The site on this bacterial zinc finger Ogr/Delta-type domain-containing protein posed a problem of mixed chemistry: aromatic rings, prolines and valines lay beside a serine-containing loop and charges of both signs. A binder had to cover the nonpolar surface while accommodating its polar neighbours.

Target sequence: MDTAHPLCPHCGSRMLRWANPQGSSWGGEFQYVCFHDECPYYVGGWTWMQSHYNVAVSYRYRLDPATGQHGPLPVWSPQALRSDIIFDAEEAPHVR

Starting 92-residue minibinder: QMMRLLEEAINLVEEAKRRKSKRAKRRLLIKIIRKLKKLVIVSKRSPRLNRKFKRLIRQLKRLIKGGKIRRAVRLAEAKIIELFNEVIKEEQ

Predicted complex (target, then binder):
Amino acid sequence: MDTAHPLCPHCGSRMLRWANPQGSSWGGEFQYVCFHDECPYYVGGWTWMQSHYNVAVSYRYRLDPATGQHGPLPVWSPQALRSDIIFDAEEAPHVR
Amino acid sequence: QMMRLLEEAINLVEEAKRRKSKRAKRRLLIKIIRKLKKLVIVSKRSPRLNRKFKRLIRQLKRLIKGGKIRRAVRLAEAKIIELFNEVIKEEQ
């Protein structure tokens, strides 16, 4: 059993467990997602999406631990989807 | 074209999540369905995506008719995120 979270290959930050939405085709309970706001994948995504499609969205790096597949998770703000982050008891947000 | 419509749809979903009243959520769901109908038109060359947009419209209409407004918002969020992910992957 390995409780360590993987590191984002783009920025090295610890990836967080993120609950798959209820009713999604993603099969597991969660995926790992990089929520680092300075991650080059995320930062570059804003520029990429704006320049190629003229849309104000980006994406975070996700890794599905059940399949090993990785890819984008669309986000429309720095706060998008953060409410579905799964924290361990000792990781619970306590600053706010 | 498709990316713009998905951006607009997900922003409507976020607004629907923020609104507290079912009446306000229902009005936003109607706008979301309108965007999905446009996505059906522009996805004619992508049969798999086209079918998924059509299916989502039917599912949302059924939930709205049944008064299951909060469930409809949750489904819209889940499926639009998945579809957005699929479109982004295809463009990369």
């Amino acid at each position: 059993m390995d409780t360590a979270h993987p590191l984002c290959p783009h920025c090295g930050s610890r990836m967080l467990r993120w609950a798959n939405p209820q009713g999604s085709s993603w099969g597991g309970e969660f995926q790992y997602v990089c929520f680092h706001d300075e991650c080059p994948y995320y930062v570059g995504g804003w520029t990429w999406m704006q320049s190629h499609y003229n849309v104000a969205v980006s994406y975070r790096y996700r890794l599905d631990p059940a399949t090993g597949q990785h890819g984008p998770l669309p986000v429309w703000s720095p706060q998008a989807l953060r409410s579905d982050i799964i924290f361990d008891a000792e990781e619970a947000p306590h600053v706010r | 074209q498709m990316m713009r419509l998905l951006e607009e749809a997900i922003n409507l979903v976020e607004e629907a999540k923020r609104r507290k009243s079912k009446r306000a959520k229902r009005r936003l769901l109607i706008k979301i369905i309108r965007k999905l109908k446009k996505l059906v038109i522009v996805s004619k060359r992508s049969p798999r995506l086209n079918r998924k947009f059509k299916r989502l419209i039917r599912q949302l209409k059924r939930l709205i008719k049944g008064g299951k407004i909060r469930r409809a918002v949750r489904l819209a969020e889940a499926k639009i995120i998945e579809l957005f992910n699929e479109v982004i992957k295809e463009e990369q």

All structures and binding effects here came from computation rather than experiment. The binder's first helix lay against target Met49, Tyr53 to Val57 and Trp76, while its fourth ran from the target's Pro21 to Trp26 loop across Pro74 and Pro72 to Tyr53. Each mutant was made from, and compared with, the current lead, initially the starting design.

## Positions 3 and 7

Met3Glu + Glu7Asn was predicted to impair binding. In the first helix, position 3 exchanged target Met49 for Val55, while position 7 lost target Val55 and a hydrogen bond to the Ala56 backbone. Either the charge beside nonpolar residues or the missing bond could have been responsible.

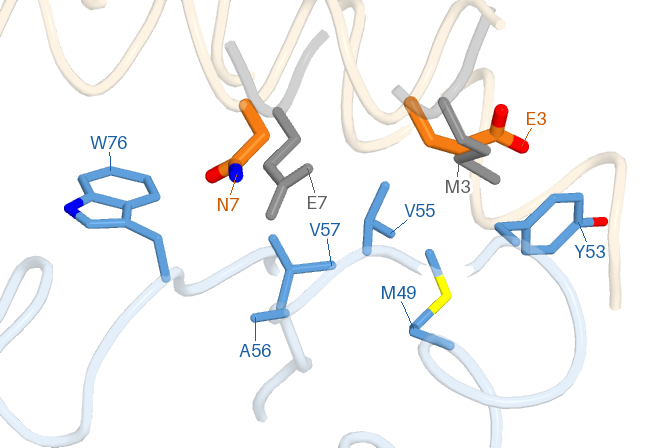
Met3Glu + Glu7Asn near target Met49, Tyr53, Val55 and Ala56, with old side chains gray, new ones orange and target residues blue. Each close-up shows one of several predicted models, with close polar atoms joined by dashes; only those that persist from model to model count as bonds in the text.

## Position 20

Lys20Thr left predicted affinity about the same. Neither side chain at this loop position made a lasting contact with the target.

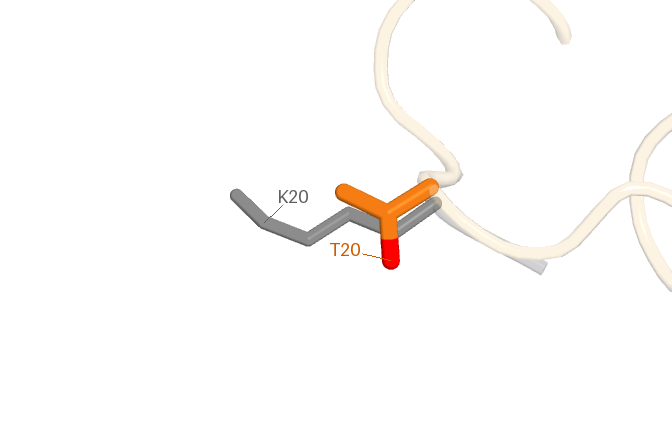
Lys20Thr, with no target residue near enough to draw.

## Tyrosine at 84

Phe84Tyr was expected to hurt badly. The fourth-helix phenylalanine had rested on target Val57 and Pro74, but the mutant could not be placed reliably. A hydroxyl may have been costly to bury on this nonpolar patch.

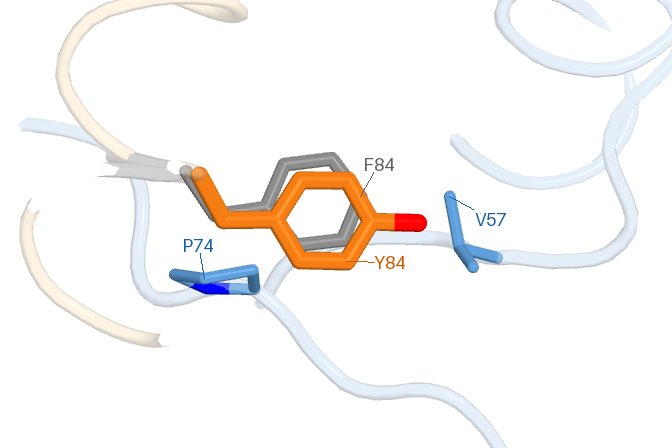
Phe84Tyr beside target Val57 and Pro74.

## Tryptophan at 84

With Phe84Trp, predicted affinity was far lower. The indole still met target Val57 and Pro74, so the contacts did not explain the loss, although excess bulk was a plausible cause.

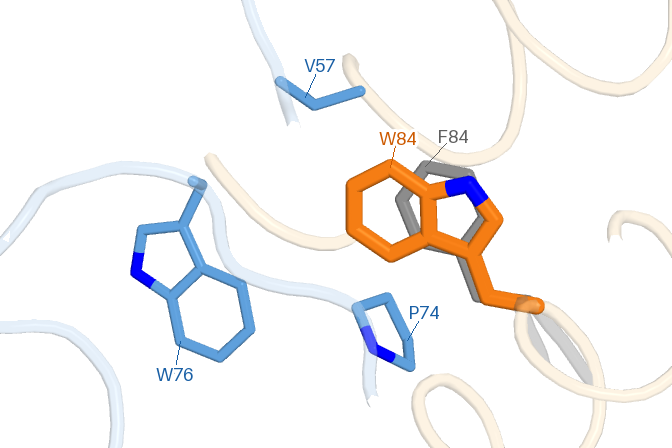
Phe84Trp with target Val57, Pro74 and Trp76.

## Positions 3 and 91

Met3Phe + Glu91Leu was expected to reduce affinity. Phe3 added contact with target Val55, but Leu91, ending the fourth helix, could not hydrogen-bond to target Tyr53. Binder Glu14 also lost its bond to target Trp76, and neither change could be blamed alone.

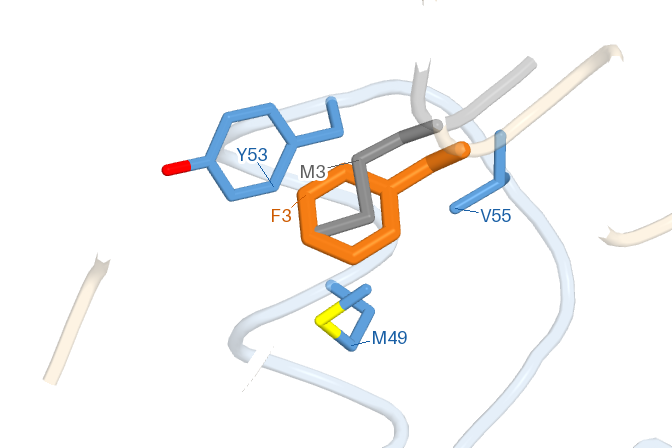
Met3Phe near target Met49, Tyr53 and Val55.

## Positions 77 and 84

Glu77Arg + Phe84Met was predicted to improve binding, and this mutant became the current lead. In the fourth helix, Arg77 formed a salt bridge with target Asp84, where two negative charges had been close together. Met84 kept target Pro74 but lost Val57. Charge pairing was a likely benefit, though the flexible methionine may also have contributed.

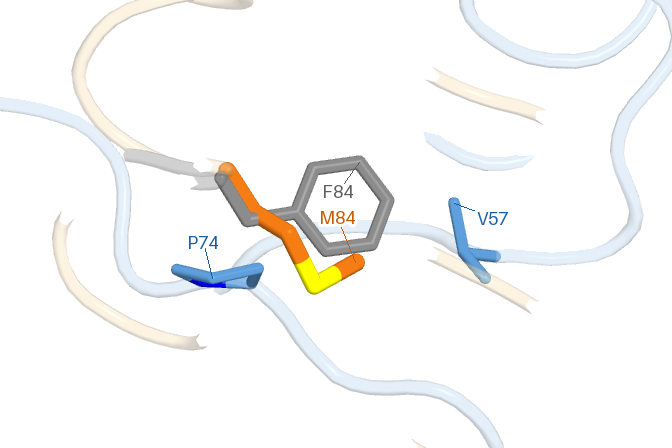
Phe84Met beside target Val57 and Pro74.

## Lysine at 77

Arg77Lys was expected neither to help nor to hurt. Lysine preserved the salt bridge to target Asp84, suggesting that either cation served. The current lead kept arginine.

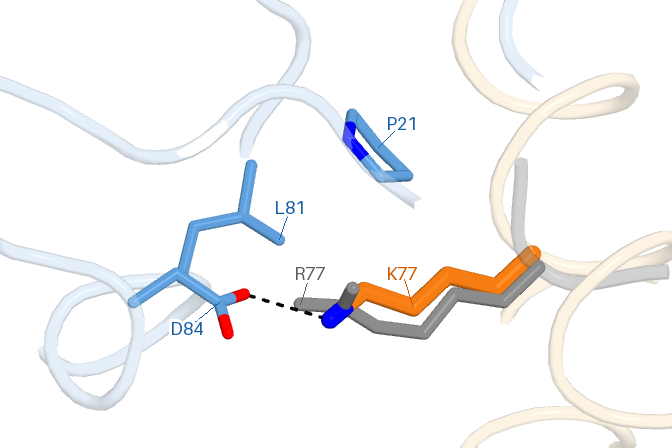
Arg77Lys with target Pro21, Leu81 and Asp84.

## Phenylalanine at 7

Predicted affinity hardly moved with Glu7Phe. The ring lay across target Val55, Ala56 and Val57, perhaps making up for the lost hydrogen bond to the Ala56 backbone.

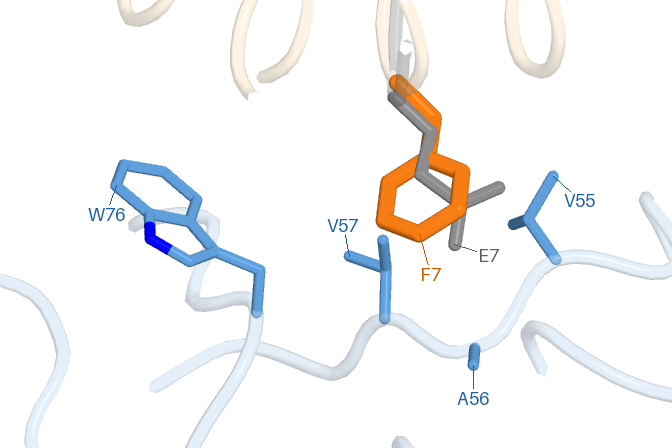
Glu7Phe near target Val55, Ala56 and Val57.

## Position 89

Lys89Leu had no clear effect on predicted binding. Leucine kept this fourth-helix position against target Pro72 and removed a positive charge near target Arg62. Contacts lost elsewhere, including binder Arg4 with target Val55, may have offset any relief.

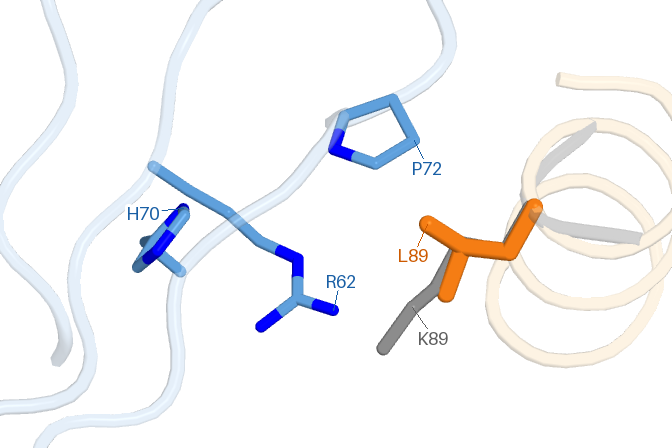
Lys89Leu with target Arg62, His70 and Pro72.

## Serine at 85

Asn85Ser was expected to enhance affinity and was carried into the current lead. Like asparagine, this fourth-helix serine touched target Trp26 and hydrogen-bonded to Arg62, but it also bonded to the target's Pro72 backbone. Binder Lys89 no longer sat close to target Arg62. The short hydroxyl side chain probably fitted these polar partners better.

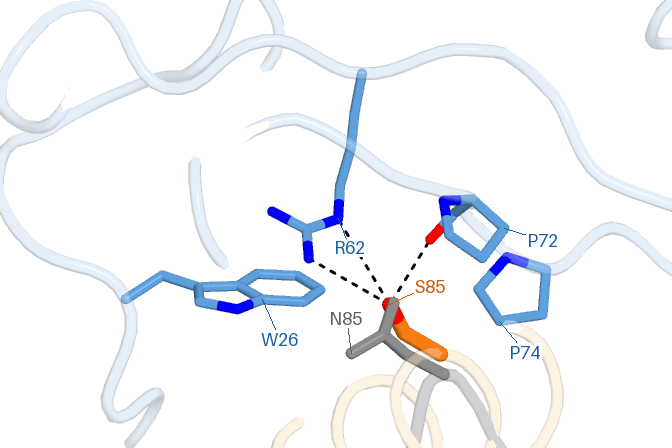
Asn85Ser among target Trp26, Arg62, Pro72 and Pro74.

## Histidine at 91

For Glu91His, predicted affinity was essentially unchanged. Histidine stayed against target Trp48 and replaced packing against Tyr53 with a hydrogen bond, apparently an even trade.

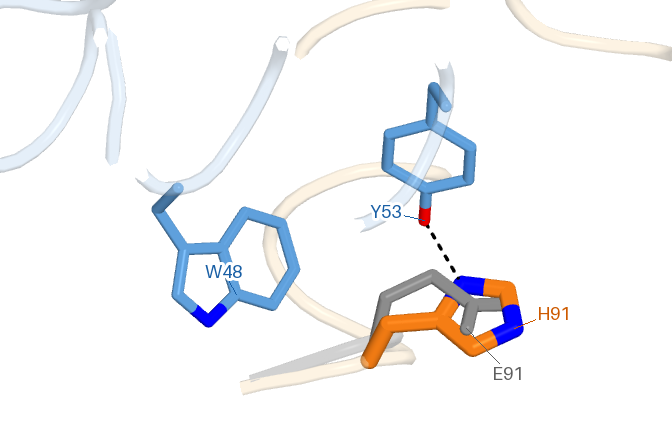
Glu91His beside target Trp48 and Tyr53.

## Position 75

Leu75Ile was predicted to be neutral. Leucine only grazed target Gly23, and isoleucine brushed Gln22 as well, consistent with a peripheral role for this fourth-helix position.

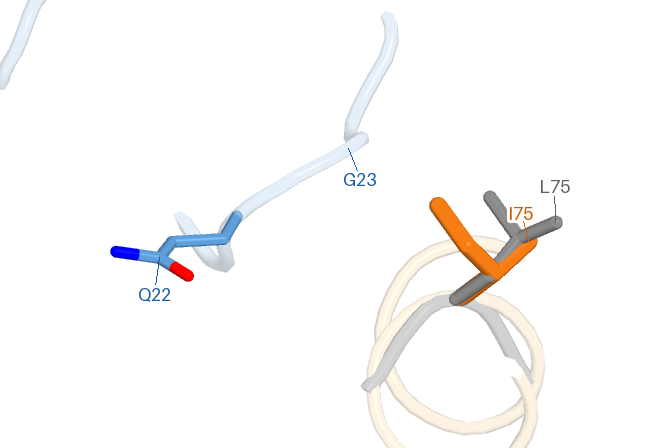
Leu75Ile near target Gln22 and Gly23.

## Position 82

Glu82Asp made little difference to expected affinity. The shorter fourth-helix acid lost contact with target Trp26 and a hydrogen bond to Ser24. It kept its bonds to the side chain and backbone of target Ser25, which may have sufficed.

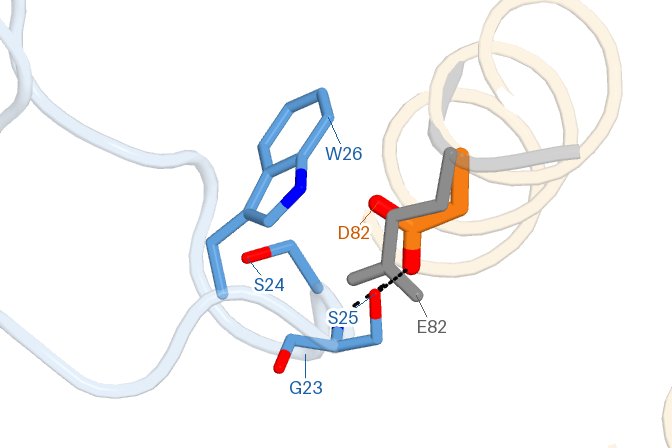
Glu82Asp with target Ser24, Ser25 and Trp26.

## Aromatics at 81 and 91

Predicted affinity was lower for Ile81Tyr + Glu91Phe. Ile81, in the fourth helix, had nestled among target Trp26, Pro74 and Trp76, whereas tyrosine exchanged Trp26 for target Leu81. Phe91 only skimmed target Trp48 and Tyr53, against which glutamate had rested. Poorer fit at either position could have been the cause.

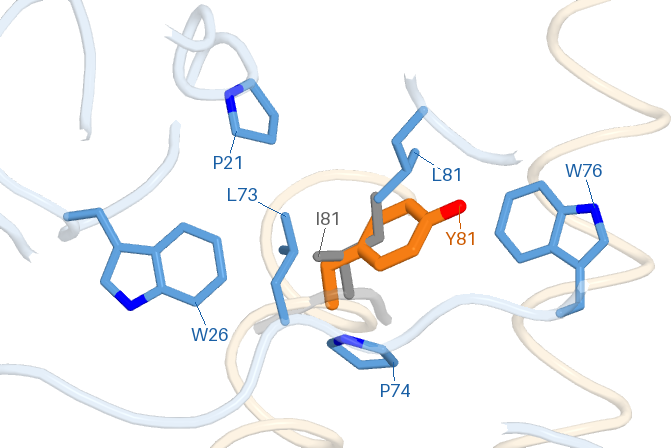
Ile81Tyr among target Trp26, Pro74, Trp76 and Leu81.

## Positions 85 and 92

Ser85Ile + Gln92Met was predicted to bind about as well as the current lead. Ile85 gave up hydrogen bonds to target Arg62 and Pro72 but reached Pro74. At the binder's tail, Met92 traded a bond to target Tyr59 for packing against Trp48, Tyr59 and Pro72. Nonpolar contact may have balanced the polar losses.

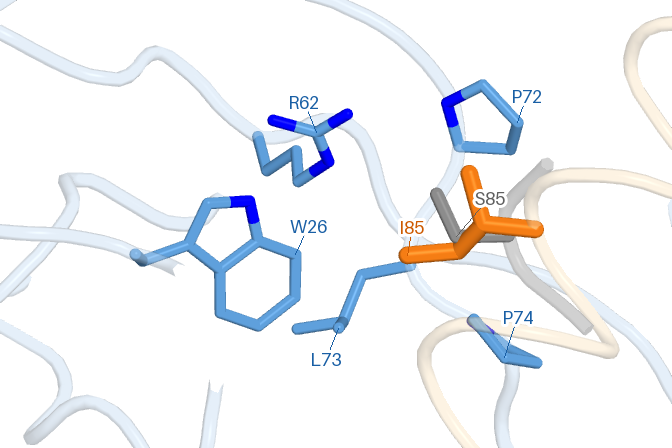
Ser85Ile near target Trp26, Arg62, Pro72 and Pro74.

## Polar residues at 81 and 91

Ile81Lys + Glu91Gln was predicted to impair binding severely. Lys81 left target Trp26, Pro74 and Trp76 for Leu81, Gln91 lost target Trp48, and binder Arg77 lost its salt bridge. A charge at the hydrophobic cluster seemed the likelier cause, though it was not tested alone.

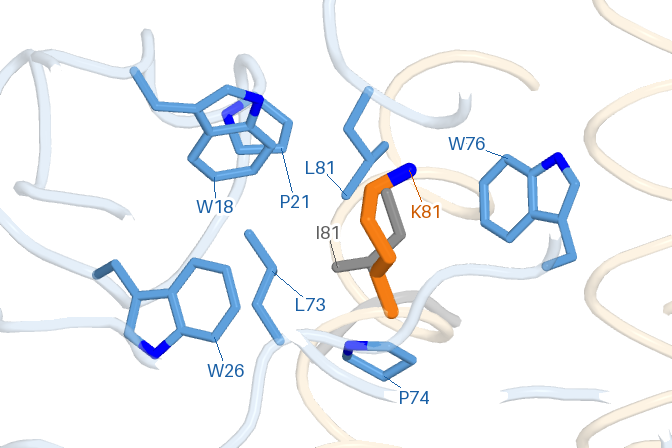
Ile81Lys with target Trp26, Pro74, Trp76 and Leu81.

## Tryptophan at 7

No real shift in affinity was expected from Glu7Trp. Like phenylalanine, it covered target Val55, Ala56 and Val57 without the backbone hydrogen bond, suggesting room here for a large ring.

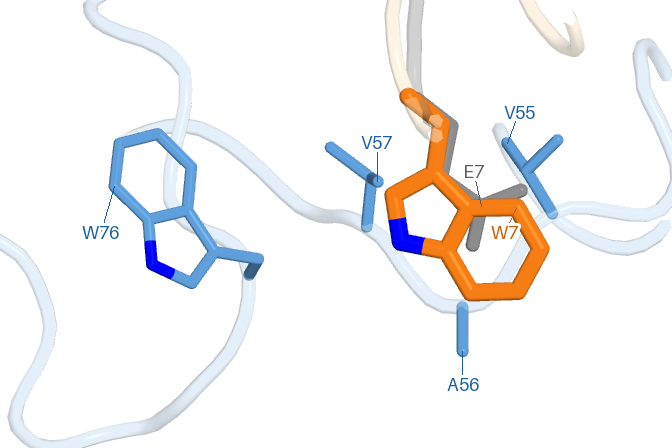
Glu7Trp beside target Val55, Ala56 and Val57.

## Tryptophan at 85

Ser85Trp was expected to reduce affinity sharply. The indole touched target Trp26, Arg62, Pro72 and Pro74 but made none of serine's hydrogen bonds. Binder Ile81 lost target Pro74, and binder Lys89 lost target His70 and Pro72, as though the ring had crowded out its neighbours.

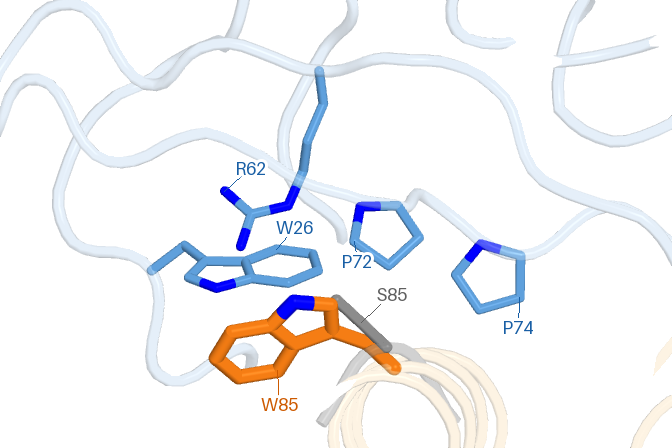
Ser85Trp among target Trp26, Arg62, Pro72 and Pro74.

## What the predictions favored

The best design carried Glu77Arg + Phe84Met + Asn85Ser, and its predicted affinity was far higher than that of the start.

Final sequence: QMMRLLEEAINLVEEAKRRKSKRAKRRLLIKIIRKLKKLVIVSKRSPRLNRKFKRLIRQLKRLIKGGKIRRAVRLARAKIIELMSEVIKEEQ

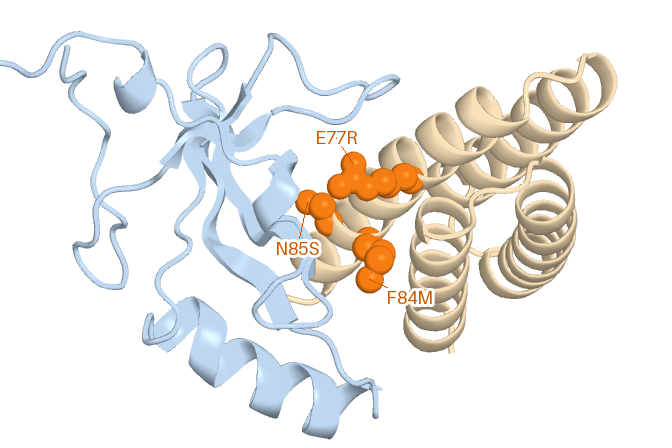
The final complex, with the target pale blue, the binder pale orange and side chains that differ from the start as orange spheres.

The predictions favored an interface carried mainly by the binder's fourth helix: isoleucine at 81 against target Trp26, Pro74 and Trp76, and a small hydrogen-bonding serine at 85 between target Arg62 and Pro72. They also favored a cation at 77, facing target Asp84, in combination with methionine at 84 on target Pro74. Either acid served at 82 beside target Ser25, while position 7 in the first helix accepted glutamate or a large aromatic residue.

The predictions argued most directly against tyrosine or tryptophan at 84 and tryptophan at 85. Paired changes cast doubt on tyrosine or lysine at 81, on replacing Met3, and on leucine or phenylalanine at 91. Overall, matched charge and modest side-chain size were favored over added bulk at the centre of the site.